# Mutating a minibinder against a Fodinicurvata host attachment protein

The target was a host attachment protein from Fodinicurvata, possibly a single domain of it.

Target sequence: MSDKLWIVVADGASARIMRPRLRGEGFVIIHRMNGQRARKHSAELGDQPPGRSYESASVLRHAVEPRSDPQQKEKERFVRRLADRLNRAAKDKAFDALTLVAPSGVSRQLQDQFESSCRARLKEVRAKDLVWVPDSELFSHLGDLKGLPRKKRLARRHSPGQAVESL

Starting binder: MTKQEKMEKRFLKLIKYYAPNITEDALKDLAELLKEYSLKELKELYQMTKDWFDDNKDKYDKDTGDLERYAGITAIFDKKAEQ

Structure prediction before any mutation:
Amino acid sequence: MSDKLWIVVADGASARIMRPRLRGEGFVIIHRMNGQRARKHSAELGDQPPGRSYESASVLRHAVEPRSDPQQKEKERFVRRLADRLNRAAKDKAFDALTLVAPSGVSRQLQDQFESSCRARLKEVRAKDLVWVPDSELFSHLGDLKGLPRKKRLARRHSPGQAVESL
Amino acid sequence: MTKQEKMEKRFLKLIKYYAPNITEDALKDLAELLKEYSLKELKELYQMTKDWFDDNKDKYDKDTGDLERYAGITAIFDKKAEQ
């Protein structure tokens, strides 16, 4: 079976695109994406002073953050970039099957932006945030995915042809 | 160095030239895959890969098209394996 499976492990800020290893167990990371590279220098990314009054809200409060939140916009922009890459790859038939591993909100946003070729190839969705998992440990979390190849991939070998009728 | 090993290194140089941002993990996986083919098959795969790169060099951005170029390589290997 030569179905090409791609697996995406993502959240709103990073993604790894991977495939099953050709030999043995595990995954090959074929592409990495990040939404922000400068995040580590601890710049405040759009933190706003609190301007809302909550003094009388004693009921369950879910403060709804403004949609113009710069951090939320960066997440939306990243998810759009990831979807665009997957859509292009699907149109080019780079994969036959796609598995998404992402928080349900990210997964929904991705799927909303999938074109028909990519959507048709989406075979499995796992609502998990595994971006924290080191590359070497991903198989322990995802080794039960559908479409993974057999434990060992062998080069094609045949017995030497017998010269039965010619001799 | 054997003729087989020379061809394998030439193939990997071709891949790095067209896909300079290929992940090390993907490159190592491809390097192991090349060892599974005969010298004759490697020469055929090399030419098919080079022709594909040449035909598609303007289709993908040089700096960000590495994923698509990797996918093209794997498609060529899959096609060969079906023969």

All structures and binding effects described here were computed rather than measured.

1. L33V/E68Y was predicted to be advantageous and became the running best. On binder helix 4, E68 had formed a salt bridge with target R85. Tyrosine instead lay against the target helix at R85, R88 and A89 and hydrogen-bonded to the R85 backbone. On helix 2, V33 kept leucine's contact with target L22. The ring's broader footprint may explain the gain, though neither mutation was tested alone.

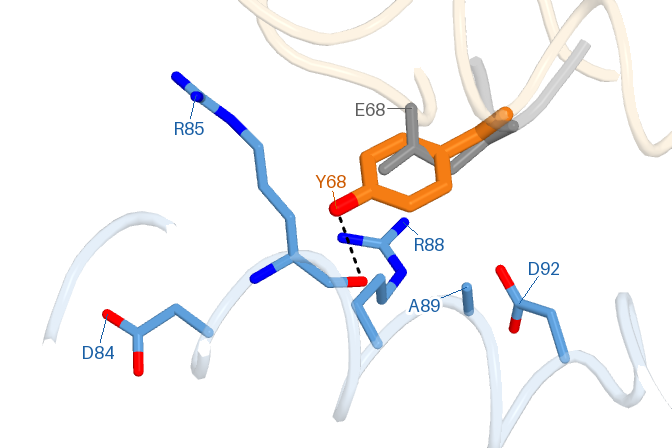
E68Y beside target R85, R88 and A89, with the old side chain gray, the new one orange and target residues blue. The close-ups each come from a single predicted structure, whose polar contacts are dashed; the text counts only contacts that most of the models share.

2. T74V gave a predicted gain and was carried forward. Neither side chain at this helix 4 position touched the target steadily, so direct contacts did not explain the result. The binder shifted, however, and its Y60 regained a hydrogen bond to target D92 seen in the starting design.

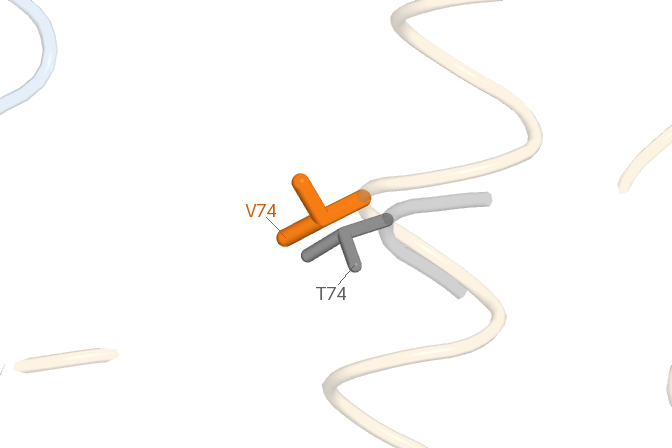
T74V, with no target residue near enough to draw.

3. A26S was expected to hurt badly. Alanine on helix 2 had rested against target I30, which serine only grazed. The binder moved, and its Y60 and Y68 lost their hydrogen bonds to the target. A hydroxyl probably suited this small hydrophobic contact poorly.

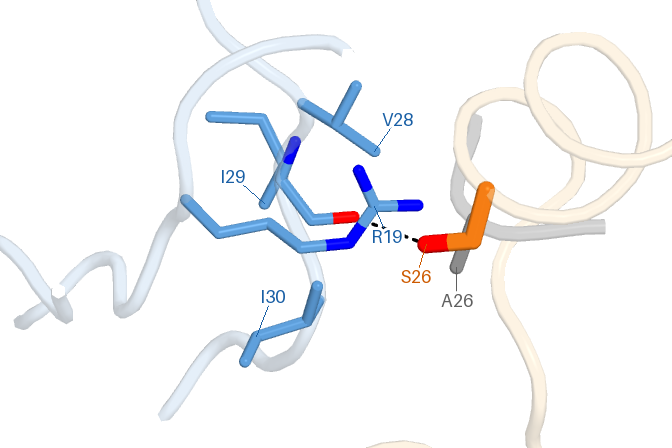
A26S near target R19, V28, I29 and I30.

4. V33K/K59R had much lower predicted affinity. K33 still touched target L22, while loop position 59 traded a backbone hydrogen bond with target R88 for a salt bridge with D92. In the shifted complex, binder Y68 lost its hold on target R85 and R88, which may have outweighed the new charge pair.

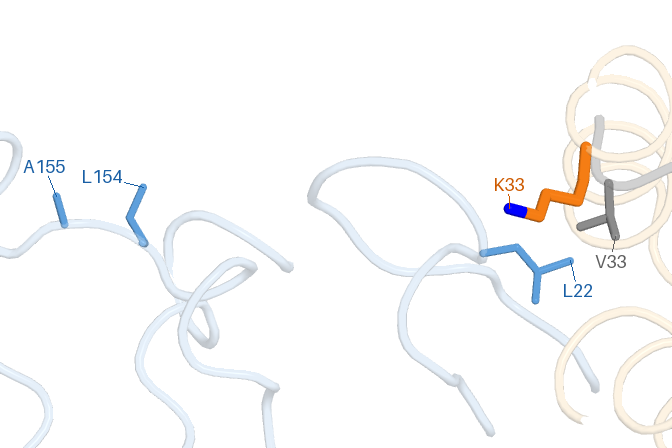
V33K near target L22, L154 and A155.

5. K35E/E41V/F77E brought a large predicted loss, and the binder could not be placed reliably. On helix 3, E41 had paired with target R157, but K35 on helix 2 and F77 on helix 4 had made no lasting target contact. Replacing an aromatic ring with a charge might have disturbed the binder's own fold, though the cause remained unresolved.

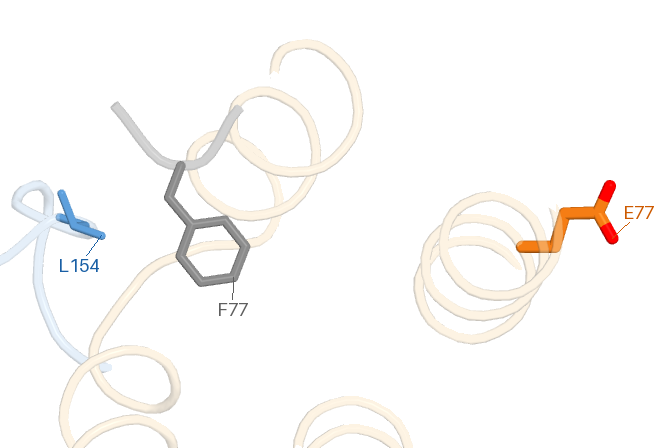
F77E near target L154, overlaid on the earlier design's pose.

6. D25E/Y68I/D78E was predicted to be severely damaging. D25 on helix 2 had paired with target R21 and hydrogen-bonded to the I29 backbone, whereas E25 ended up near the like charge of target D135. I68 kept only tyrosine's contact with target A89, and position 78 on helix 4 switched its salt bridge from target K4 to R19. Either of the first two changes could have been costly.

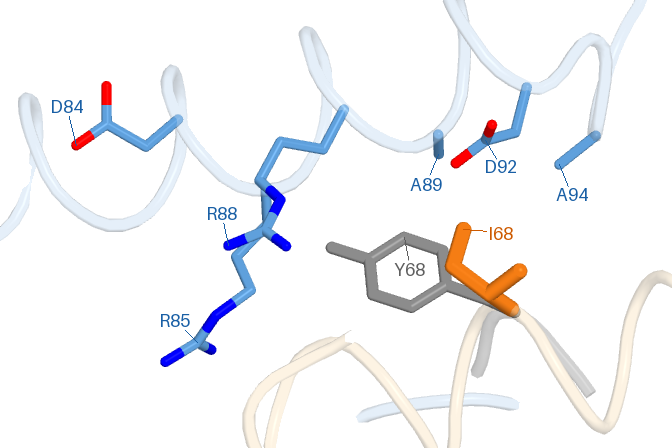
Y68I near target R85, R88, A89 and D92.

7. D25L/D29N/Y70E sharply lowered predicted affinity and left no dependable bound arrangement. The first two mutations removed helix 2 acids that had paired with target R21 and, for D29, also R19. The third put a charge on helix 4 where tyrosine had covered target R19 and I30. Both charge pairing and hydrophobic packing plausibly suffered.

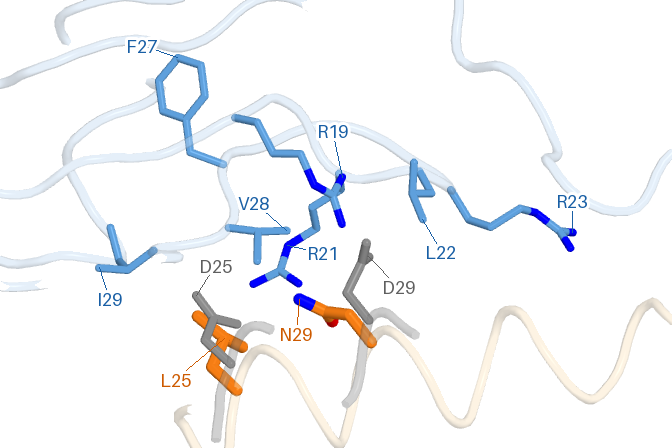
D29N and D25L near target R19, R21, V28 and I29, overlaid on the earlier design's pose.

8. L30E/L39I/Y68H was expected to hurt considerably. On helix 2, E30 replaced a faint contact with target L22 by a salt bridge to R19, while binder Y70 lost contact with that arginine. Position 39 on helix 3 stayed off the interface. H68 reached only target R88, suggesting that a smaller ring could not span the helix as tyrosine had, although its effect was not isolated.

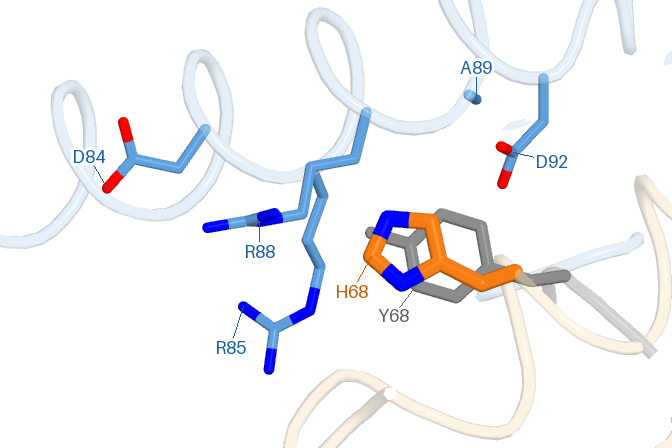
Y68H near target R85, R88 and A89.

9. D29I/E41L produced a large predicted loss, with no trustworthy model of the complex. Both mutations exchanged salt-bridging acids for hydrophobic residues. D29 had more to lose: besides pairing with target R19 and R21, it had hydrogen-bonded to the L22 backbone, which an isoleucine side chain cannot do.

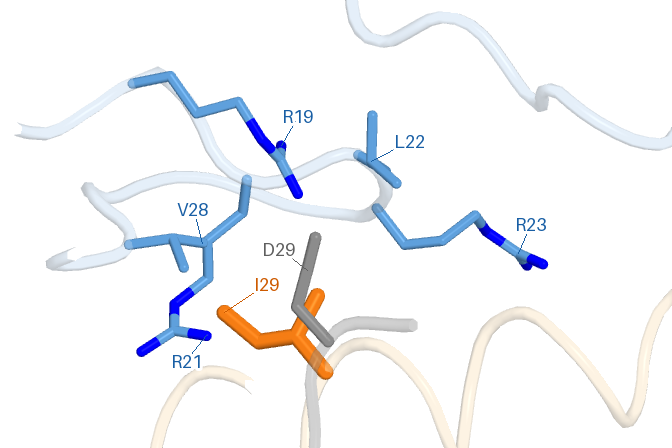
D29I near target R19, R21 and L22, overlaid on the earlier design's pose.

10. E36K was predicted to be highly damaging. Glutamate on helix 2 had formed a salt bridge with target R23, and lysine lay against the same arginine with a like charge. Repulsion was the likely cause. The binder also shifted, and its Y68 stopped packing against target R85.

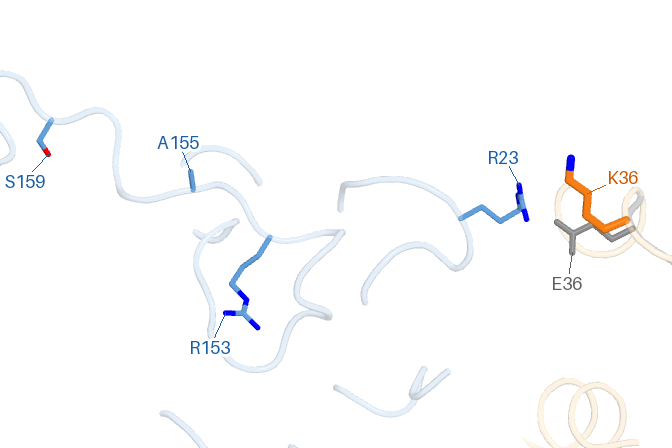
E36K near target R23, R153, A155 and S159.

11. T23V/E41H/D78E had higher predicted affinity and became the running best. Loop residue 23 gave up a hydrogen bond to the target I29 backbone but spread its packing from I30 to I29 and H31 as well. The longer E78 kept the salt bridge to target K4, lay along that lysine and hydrogen-bonded to S2. H41 lost the pairing with target R157, which therefore seemed dispensable. No single mutation could be given the credit.

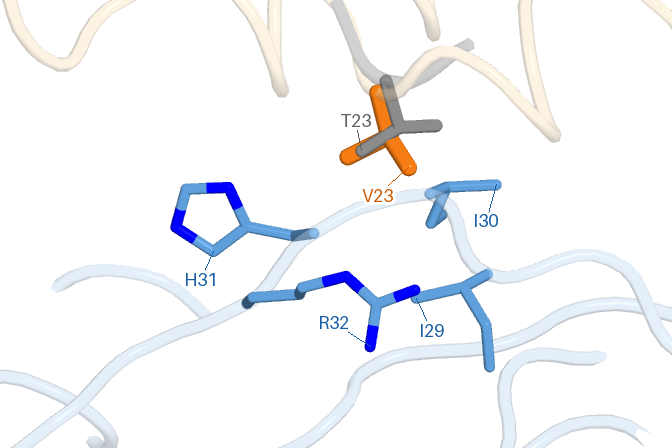
T23V near target I29, I30, H31 and R32.

12. L30Y gave a large predicted loss against the new running best. Tyrosine made fuller contact with target L22 than leucine had, and new salt bridges appeared elsewhere. Yet binder V23 lost target I29, A26 lost target I30, and Y60 lost its bond to target D92. The extra bulk seemed to push the binder out of position.

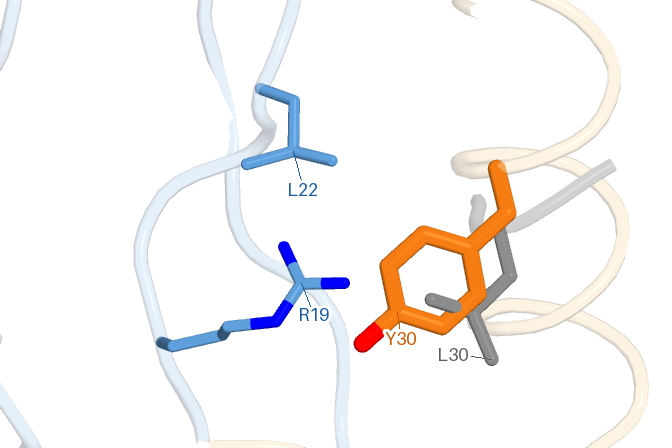
L30Y near target R19 and L22.

13. Y60F was expected to hurt. This loop tyrosine had leaned on target R88 and hydrogen-bonded to D92. Phenylalanine lost the bond and only brushed R88. Because the side chains differ only by a hydroxyl, that group probably helped hold the ring in place.

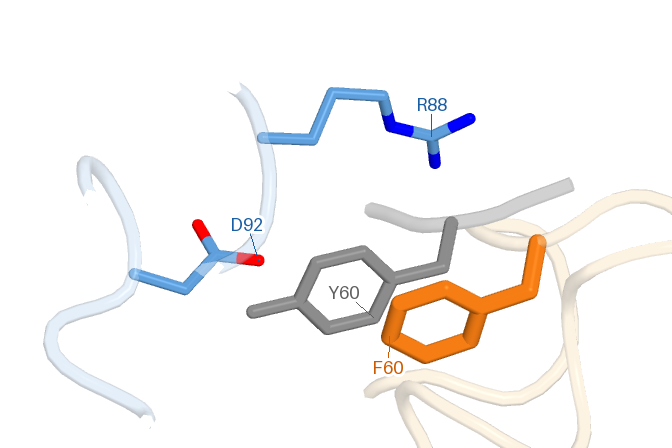
Y60F near target R88 and D92.

14. With V33S/Y60D/T64Q, predicted affinity was far lower. S33 still met target L22, and loop residue Q64 added target R88 to threonine's contact with R85. D60, however, made no stable target contact, and the repositioned binder lost packing at A26, Y68 and E78. Removing Y60 probably contributed, given the previous variant.

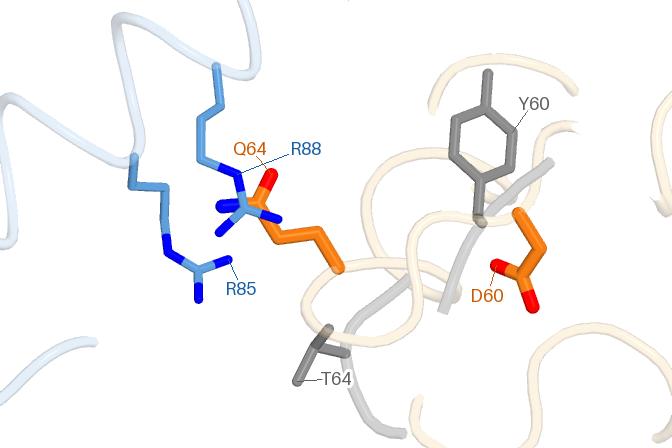
T64Q and Y60D near target R85 and R88, with the old binder overlaid on the new pose.

15. L67A/A71F was predicted to be very damaging. On helix 4, L67 had nestled against target W6, I30 and H31, a patch that alanine hardly reached. F71 made more contact than the alanine it replaced, meeting target K4, K93 and A94. That apparently could not make up for the missing leucine, or the ring itself displaced the binder.

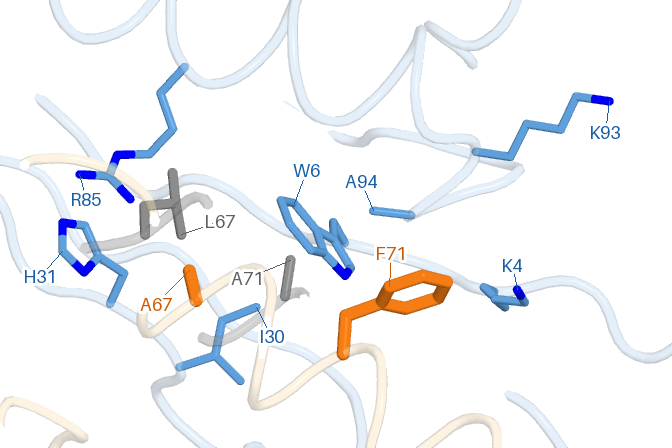
L67A and A71F near target K4, W6, I30, H31 and A94.

16. A71V/E78V led to a steep predicted loss and no reliable placement. Valine at 78 could not reproduce glutamate's polar bonds to target S2 and K4. A71 had only skimmed target W6 and A94, and a branched replacement may have crowded the site or destabilized the helix.

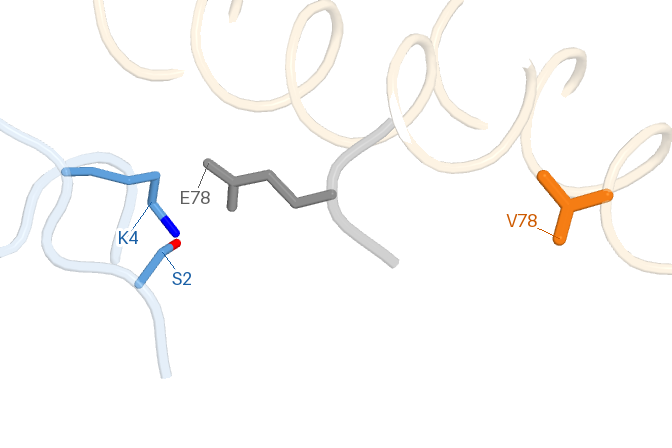
E78V near target S2 and K4, overlaid on the earlier design's pose.

17. D29E/Y70F/E78W was expected to hurt greatly, and its binding geometry was uncertain. It lengthened the acid beside target R21 and L22, removed the hydroxyl from the ring on target R19 and I30, and eliminated the charge paired with target K4. These effects could not be separated.

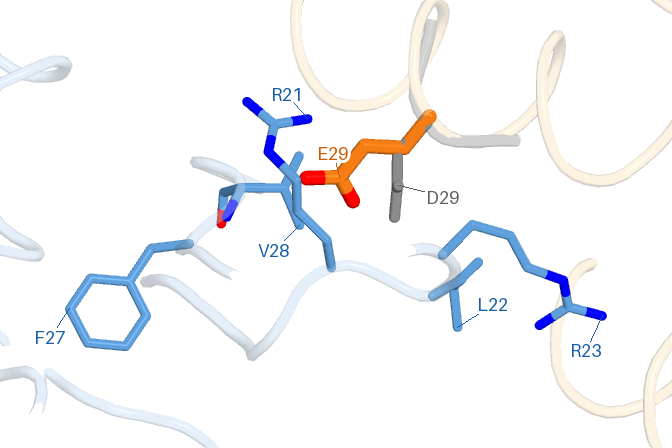
D29E near target R21, L22 and V28, overlaid on the earlier design's pose.

18. D29E alone gave a large predicted loss. Glutamate retained aspartate's contacts with target R21, L22 and V28 and even added a salt bridge to R19. But the binder moved, pulling its A26 off target I30 and its Y68 off target R85. One extra methylene appeared to upset the fit across the interface.

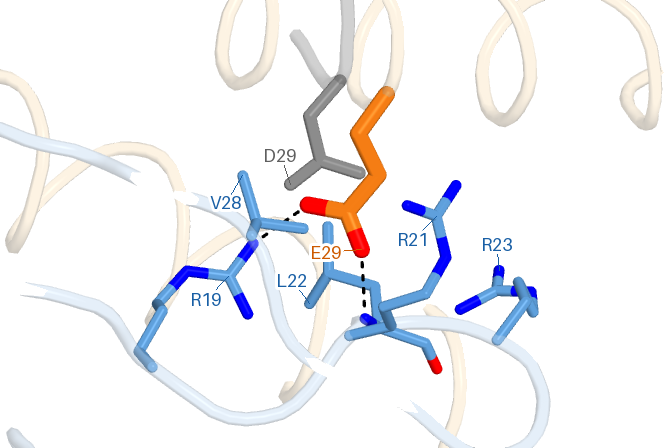
D29E near target R19, R21, L22 and V28.

The best design overall was variant 11, carrying T23V/L33V/E41H/E68Y/T74V/D78E. Its predicted affinity was much higher than the starting design's, and its interface was modelled with confidence.

Final binder: MTKQEKMEKRFLKLIKYYAPNIVEDALKDLAEVLKEYSLKHLKELYQMTKDWFDDNKDKYDKDTGDLYRYAGIVAIFEKKAEQ

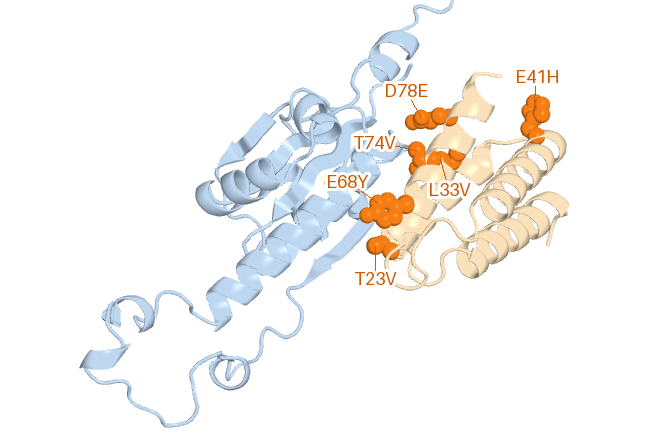
The final complex, with the target pale blue, the binder pale orange and side chains that differ from the start as orange spheres.

The predictions favored a binder with hydrophobic cover over the target strands around I30, supplied by V23, a small A26, L67 and the ring of Y70. Around that center, they favored acids facing the target's basic residues: D25 for target R21, E36 for target R23 and E78 for target K4. Binder position 29 did best with a short aspartate bonded to the target L22 backbone. Along the target helix from R85 to D92, binder tyrosines at 60 and 68 were preferred, each combining packing with a hydrogen bond.

The predictions argued against a hydroxyl at binder position 26, a longer acid at 29, a bulky ring at 30, a positive charge at 36 and removal of the hydroxyl at 60. A new local contact often accompanied a predicted loss when the binder also slipped from target I30 or R85, so edits were best judged across the whole interface.